Nanobody variants against a Bacillaceae IDEAL domain-containing protein

A tryptophan on a β-strand marks this site on the IDEAL domain-containing protein from Bacillaceae, alongside a helix rich in acidic side chains. All structures and outcomes here are predictions from modelled interfaces, not measurements.

Target sequence: MIQHFIAKETFTHQIECFCPGNIHSTTLTINKMDILEVREQSFTFHNGWFVQAIINNHGCFYIALEDLDQYFYQGRLITTIDLELNLNYLQLQIDKALEKRDEELFLKSTKQLKESNALKMQIEHFINNEVGNYYSQ

Starting nanobody: QLQLVESGGGLVQPGGSLRLSCEASGFTFGGIAMYWYRQAPGKQRELVAFILLEVLTFYADSVKGRFTISRDNAKNTVYLQMNSLRPEDTAIYYCAKIIRDDGINTEYWGKGTPVTVSS

Predicted starting complex, target first:
Amino acid sequence: MIQHFIAKETFTHQIECFCPGNIHSTTLTINKMDILEVREQSFTFHNGWFVQAIINNHGCFYIALEDLDQYFYQGRLITTIDLELNLNYLQLQIDKALEKRDEELFLKSTKQLKESNALKMQIEHFINNEVGNYYSQ
Amino acid sequence: QLQLVESGGGLVQPGGSLRLSCEASGFTFGGIAMYWYRQAPGKQRELVAFILLEVLTFYADSVKGRFTISRDNAKNTVYLQMNSLRPEDTAIYYCAKIIRDDGINTEYWGKGTPVTVSS
Repeated sequence: MIQHFIAKETFTHQIECFCPGNIHSTTLTINKMDILEVREQSFTFHNGWFVQAIINNHGCFYIALEDLDQYFYQGRLITTIDLELNLNYLQLQIDKALEKRDEELFLKSTKQLKESNALKMQIEHFINNEVGNYYSQ
Repeated sequence: QLQLVESGGGLVQPGGSLRLSCEASGFTFGGIAMYWYRQAPGKQRELVAFILLEVLTFYADSVKGRFTISRDNAKNTVYLQMNSLRPEDTAIYYCAKIIRDDGINTEYWGKGTPVTVSS
């Protein structure tokens, strides 16, 4: 199974070295709009379950499921399905703002719609190009 | 505080099915990872399945294709559907949550629910 995430913001991740004392760990910067691909390849290390991750079709590393969960909970990583739901919600807010002539809600919702749509376009473009356009999720 | 309560275990014949439930309280469900572990007699506790979101799932090789993890966020409940059960699936099954905060892991475990697969 392959799952794609897109980064909503820039943040850092400490890559495990799996060495004594973790003395060779390195810092990875995950930039806004980066695409993270999570694959089924996994292993256990010190009570942790680690999965293979690939960023922007480059840079393979292993990430703890707990870290992935944390980044998702914090809103730093988001999926295509969540983006679709958010876009639908924002369209309803825009329609409501037009009906009620609420300028503040309209401006806020249209800005958020533009931002979410840019993320959706980026991750969909990435997925379509990754496998020659025949891969479906 | 987080509390986990498992249910649904019991005695079943080989080839049978069981559905385990884990109800969580004191914690907002949604996008949060949940774990199923098991411990067979005389063996170490092992990870069986993991779910993040409703679709990102991982399984131990020994249960792939037979077990399905799922969740109902409205009920704060995680499920483990176990099909085509074998005697080697006999174990106490635990649901768990691991929370990482400032590099410190806190582990929450349920009391466990026993599953016996026998003729």

Numbering is sequential along each chain, not by an antibody scheme. At the start, the binder's framework Leu47 rests on target Trp49, CDR2 covers target Val51, Leu65 and Phe72, and CDR1 and CDR3 meet target Glu66, Asp67 and Asp69. Each variant makes swaps in the baseline, the best binder so far.

1. F50I, V55Y and F58Y change CDR2. Binder Phe50 lies on target Leu65, Val55 grazes target Met1 and Gln3, and Phe58 covers target Glu40 and Val51. The variant ranks better and becomes the baseline. Ile50 adds target Trp49, Tyr55 hydrogen-bonds to target Thr79, and Tyr58 bonds to the target Arg39 backbone while spreading onto Ser42, Trp49 and Leu65. Together these gains probably outweigh a lost salt bridge from binder Lys97 to target Asp69.

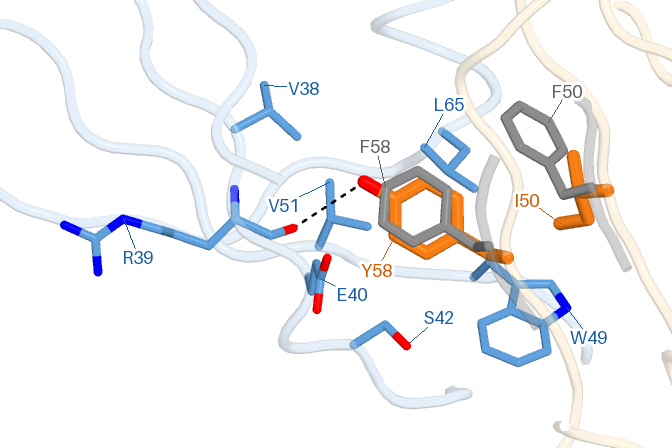
F58Y and F50I, with old side chains gray, new ones orange, and target residues including Arg39, Trp49 and Leu65 blue. In every panel, a dashed line is a polar contact in that particular model; the description keeps to bonds found in a majority of the models.

2. G31W replaces a glycine that skims the target helix, and Y58W enlarges the tyrosine bonded to target Arg39. The predicted effect is negative. Trp31 meets target Gln70 and Tyr73, while Trp58 bonds to the target Glu40 backbone instead and leaves Ser42. The added bulk may fit poorly, but the contacts give no clear explanation.

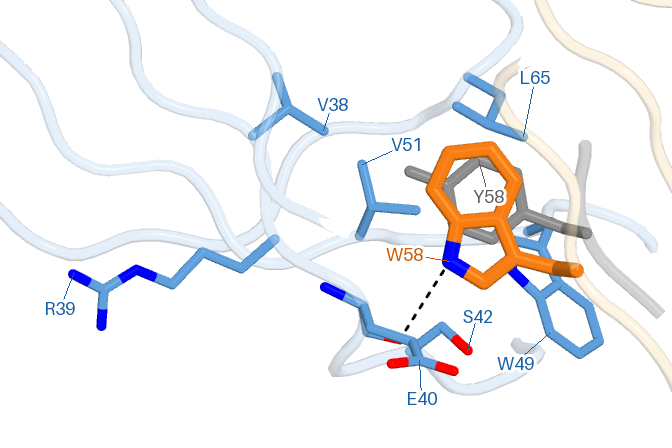
Y58W beside target Arg39, Glu40 and Trp49.

3. F29M, A33H and L53I come together. Binder Ala33 holds target Asp69 through packing and a backbone hydrogen bond, while Phe29 brushes target Tyr73 and Leu53 grazes target Phe5. This ranks far worse, with no reliable pose. Histidine may suit the helix poorly, or isoleucine's branching may disturb CDR2.

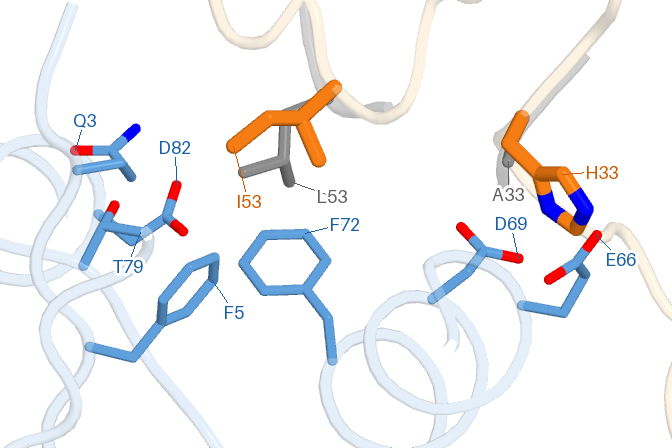
A33H and L53I with target Phe5, Asp69 and Phe72.

4. G30Q and I98R alter residues at the fringe of the target helix, and Y58S removes the ring lying across target Trp49, Val51 and Leu65. The modelled interaction gets much weaker, and the binder's placement is uncertain. Uncovering that hydrophobic patch without compensation is one plausible cause.

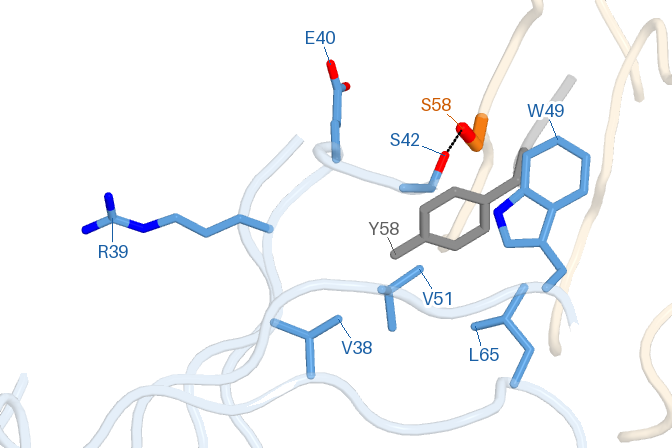
Y58S facing target Trp49, Val51 and Leu65.

5. K97Y changes a lysine with no steady partner in this baseline, and R100Y an arginine lying against target Glu66 and Asp67. The predicted effect is strongly negative. No dependable pose emerges, perhaps because CDR3 loses two positive charges beside an acidic helix.

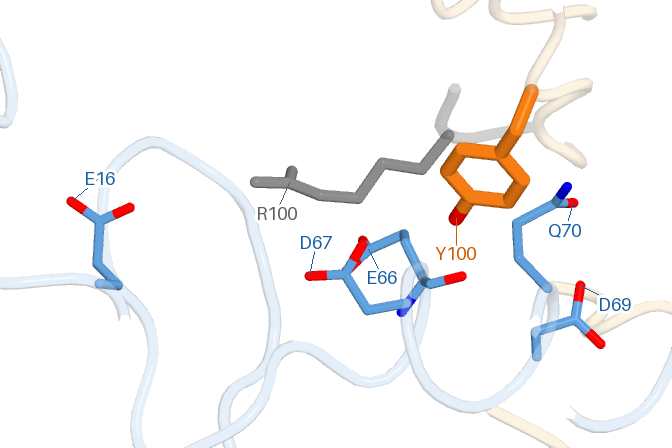
R100Y laid onto the baseline pose, near target Glu66 and Asp67.

6. Y58H shrinks the ring spanning target Glu40, Trp49 and Val51, and I99H replaces a residue just reaching target Gln70. The variant ranks far worse and has no trustworthy pose. A smaller, more polar ring may cover the patch poorly when no neighbour makes up the difference.

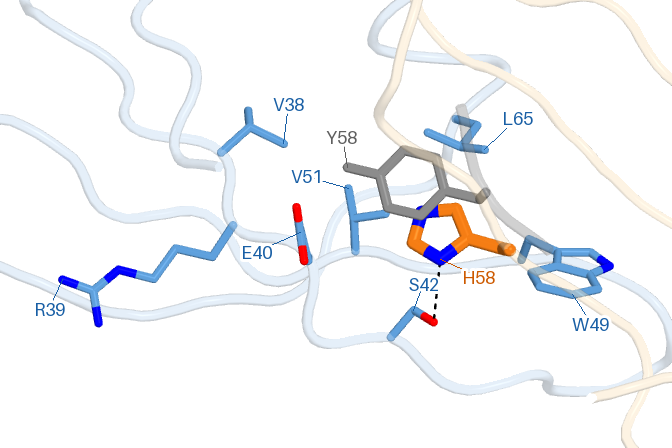
Y58H with target Glu40, Trp49 and Val51.

7. A33V enlarges the alanine against target Asp69, and I98L reshapes a side chain grazing target Glu66 and Asp69. The modelled interaction weakens. Val33 still touches Asp69 but lacks the backbone hydrogen bond, and binder Leu52 leaves target Asp69 and Phe72. These losses seem to outweigh a restored salt bridge from binder Lys97.

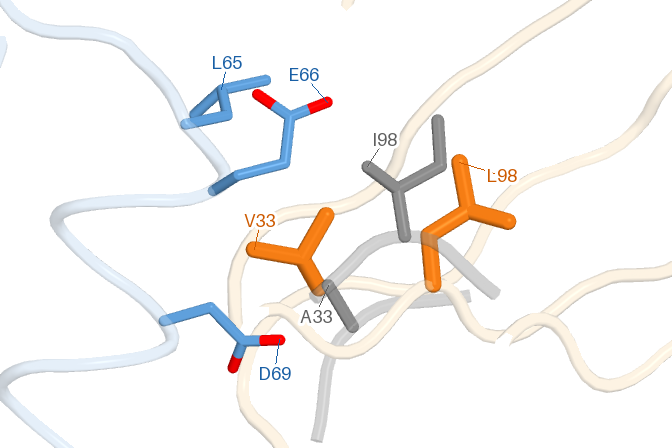
A33V and I98L near target Glu66 and Asp69.

8. L53I alters a leucine loosely touching target Phe5, Thr79 and Asp82, while Y58G strips the side chain from target Trp49 and Val51. The pair ranks worse. The pose shifts, Ile53 meets target Gln3, and binder Tyr55 loses target Thr79 and Ile81. The unfilled space at binder position 58 may drive that movement.

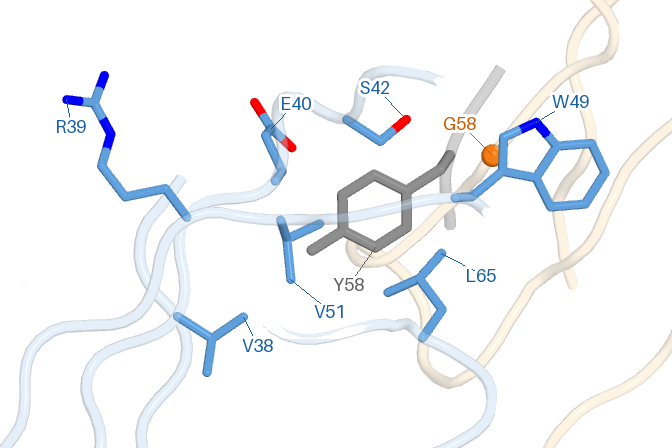
Y58G opposite target Ser42, Trp49 and Leu65.

9. L56F replaces a leucine resting on target Phe5, and I98L an isoleucine skimming target Glu66 and Asp69. The predicted effect is large and negative, leaving no credible pose. Since variant 7 keeps a pose with I98L, crowding by Phe56 is the likelier suspect.

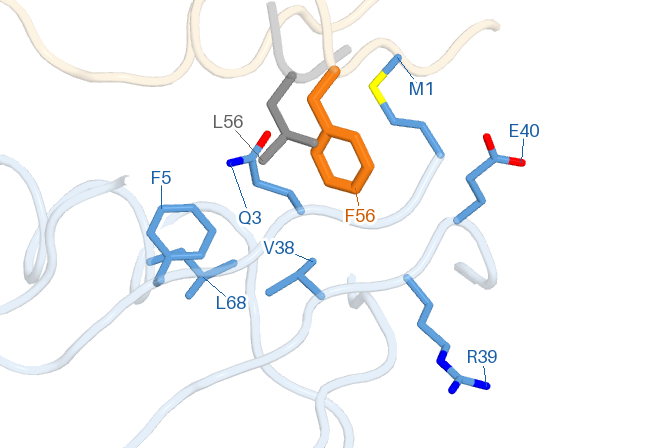
L56F among target Gln3, Phe5 and Val38.

10. I32R changes a residue whose backbone bonds to target Asp69, and Y55S trims the tyrosine touching target Gln3, Thr79 and Ile81. The modelled interaction gets stronger, and both swaps enter the baseline. Arg32 forms a salt bridge with target Asp69, hydrogen-bonds to Gln70 and lies along Tyr73. Ser55 touches target Met1, and binder Leu53 settles onto target Gln3 and Phe5. Charge pairing probably helps, though neither swap is tested alone.

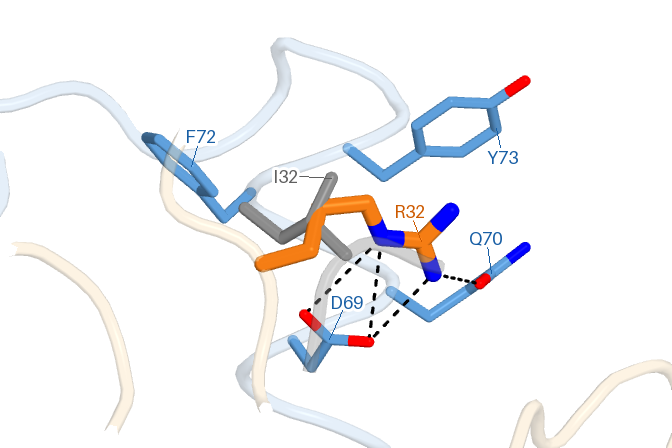
I32R beside target Asp69, Gln70 and Tyr73.

11. I50W enlarges the residue on target Trp49 and Leu65, and L53F the one among target Gln3, Phe5, Phe72 and Thr79. The result ranks far worse. Trp50 adds target Val51, but Phe53 loses target Gln3, and binder Tyr58 loses target Arg39 and Glu40. Large rings at binder positions 50 and 58 may compete for one patch, or Phe53 may fit badly.

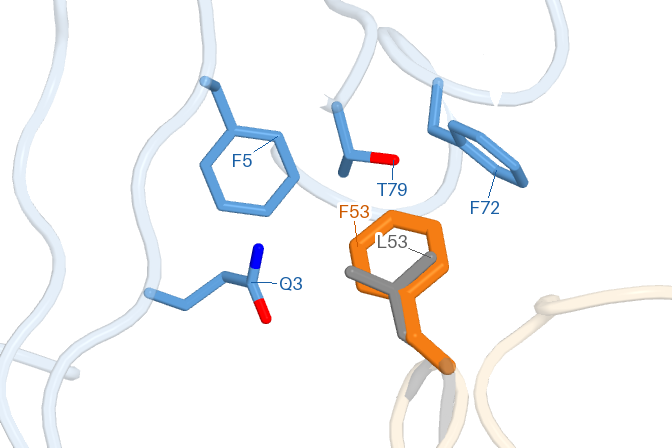
L53F among target Gln3, Phe5, Phe72 and Thr79.

12. Y35N, K97H and I98Y change the binder's helix contacts: Tyr35 hydrogen-bonds to target Glu66, Lys97 pairs with target Asp69, and Ile98 touches target Glu66. The ranking is essentially unchanged, so the baseline stays. Asn35 bonds to target Trp49, His97 loses the salt bridge, and Tyr98 keeps target Glu66. A new bridge from binder Arg100 to target Glu16 may help offset the losses.

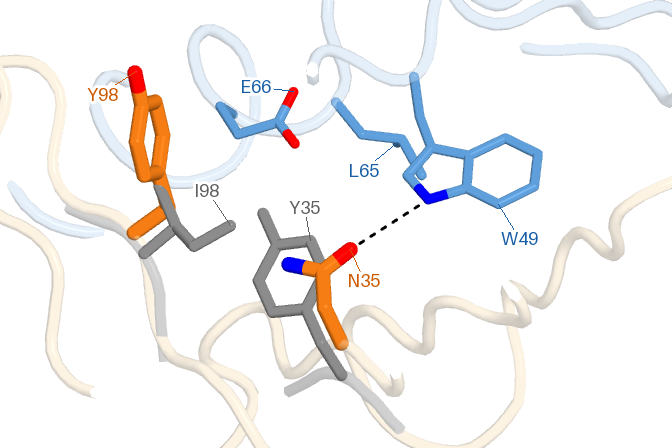
Y35N and I98Y with target Trp49, Leu65 and Glu66.

13. A33Y, Y35R and T57D replace residues that respectively hold target Asp69, bond to Glu66 and brush Met1. Here the predicted effect is negative. Yet Tyr33 hydrogen-bonds to target Glu66, and Arg35 forms a salt bridge with it and bonds to the target Asn47 backbone. Asp57 stays peripheral. The contacts do not explain the decline.

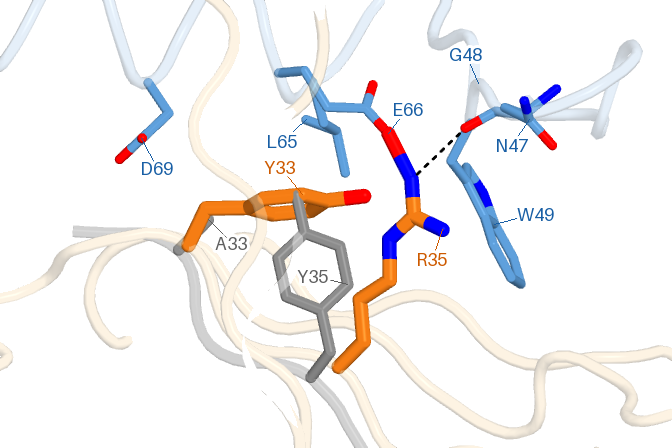
A33Y and Y35R near target Asn47, Glu66 and Asp69.

14. R32K and R100L replace the arginines paired with target Asp69 and Asp67, respectively. The modelled interaction becomes far weaker, without a reliable pose. Leucine cannot form a salt bridge, and lysine offers fewer hydrogen bonds than arginine, so either swap could loosen the hold on the helix.

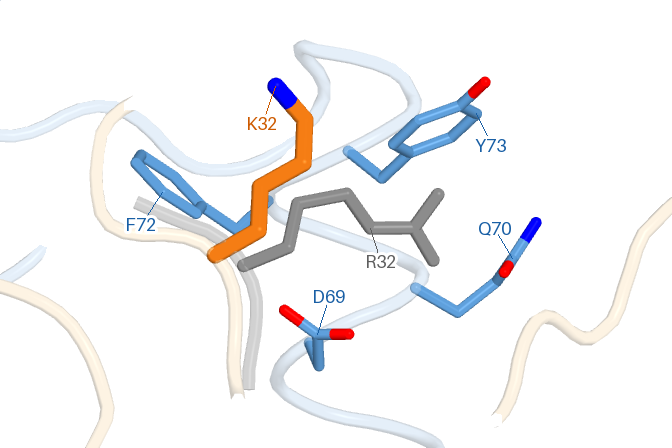
R32K beside target Asp69, Gln70 and Tyr73.

15. L53I and Y58G return on the current baseline, where Leu53 nestles against target Phe5 and Phe72 and Tyr58 covers target Trp49 and Val51. The variant ranks far worse and cannot be placed with confidence. It probably disturbs two hydrophobic contacts at once with nothing to replace them.

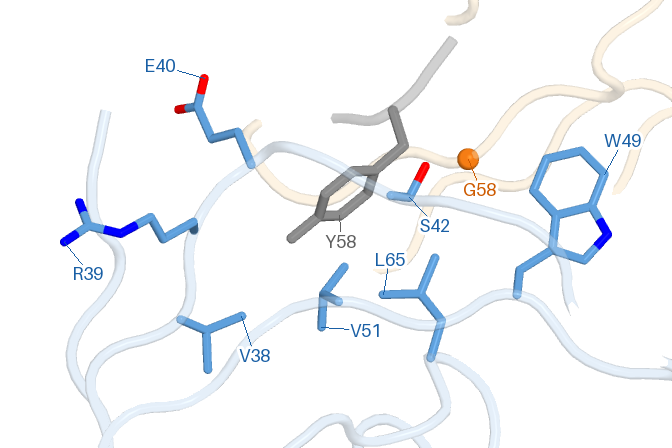
Y58G with target Arg39, Trp49 and Val51.

16. I50W and Y58G change two residues that both touch target Trp49 and Leu65. The predicted effect is positive, and the pair joins the baseline. Trp50 covers target Trp49, Val51 and Leu65, while Gly58 makes no lasting contact. In the binder framework, Tyr37 gains a bond to the target Asn47 backbone and Leu47 reaches target Thr44. Read alongside variants 11 and 15, this suggests that tryptophan takes over the patch and glycine makes room, although both those variants also alter Leu53.

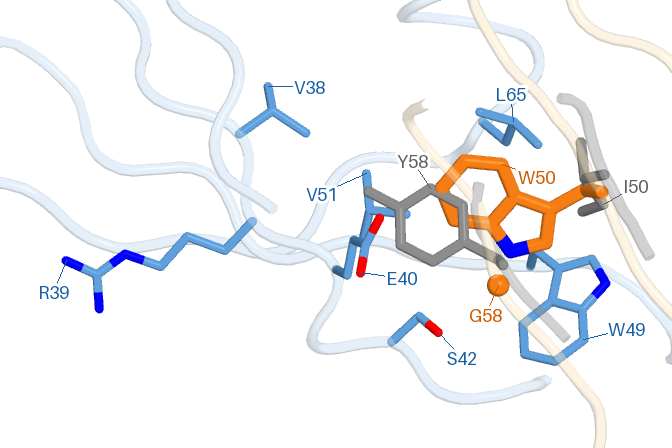
Y58G and I50W facing target Trp49, Val51 and Leu65.

17. R32Y replaces the arginine engaging target Asp69, Gln70 and Tyr73, and L53I the leucine among target Gln3, Phe5, Phe72 and Thr79. This variant ranks far worse. Tyr32 keeps only target Tyr73, and Ile53 only target Phe72. The lost salt bridge and thinner packing probably both contribute.

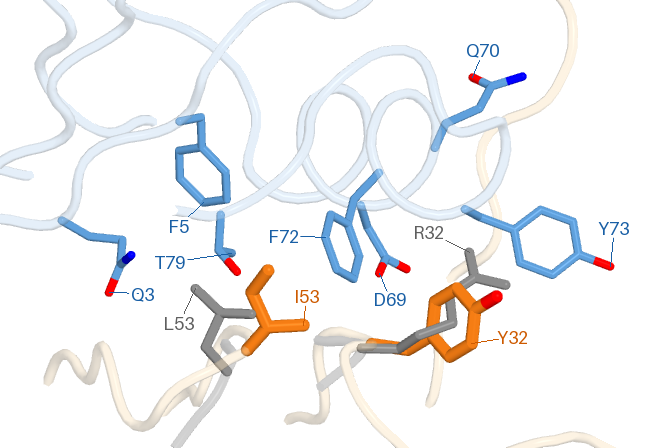
R32Y and L53I with target Phe5, Asp69, Phe72 and Tyr73.

Variant 16 is the best overall, carrying I32R, F50W, V55S and F58G relative to the start. It ranks far better than the start, and its predicted interface is moderately confident.

Final nanobody: QLQLVESGGGLVQPGGSLRLSCEASGFTFGGRAMYWYRQAPGKQRELVAWILLESLTGYADSVKGRFTISRDNAKNTVYLQMNSLRPEDTAIYYCAKIIRDDGINTEYWGKGTPVTVSS

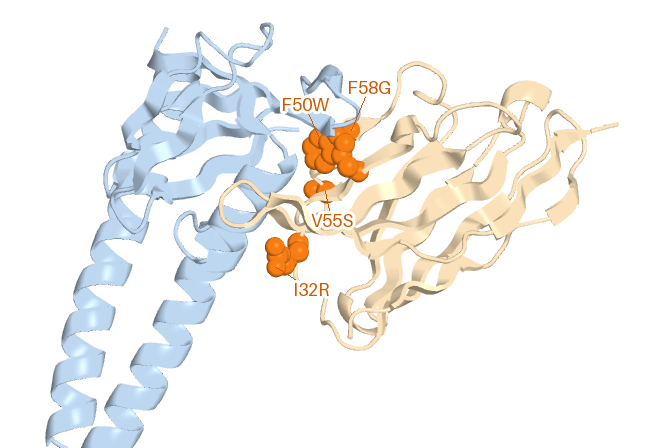
The final complex, with the target pale blue, the binder pale orange and side chains that differ from the start as orange spheres.

The predictions favor a binder that covers target Trp49, Val51 and Leu65 with one large aromatic side chain. Binder Tyr58 beside Ile50 serves, and Trp50 beside Gly58 ranks better still, supported by framework Tyr37 and Leu47. Along the target's acidic helix, they favor arginine at binder positions 32 and 100, paired with target Asp69 and Asp67, and a small Ala33 that keeps its backbone hydrogen bond. Near target Gln3 and Phe5, they favor leucine at binder positions 53 and 56. Binder positions 35, 97 and 98 look more tolerant, accepting one joint change.

The changes to avoid are shrinking binder position 58 without enlarging 50, removing the helix-facing arginines, and putting β-branched or aromatic residues at 53. Large rings at both 50 and 58 are also suspect. Every variant combines swaps, so these preferences for single positions remain inferences.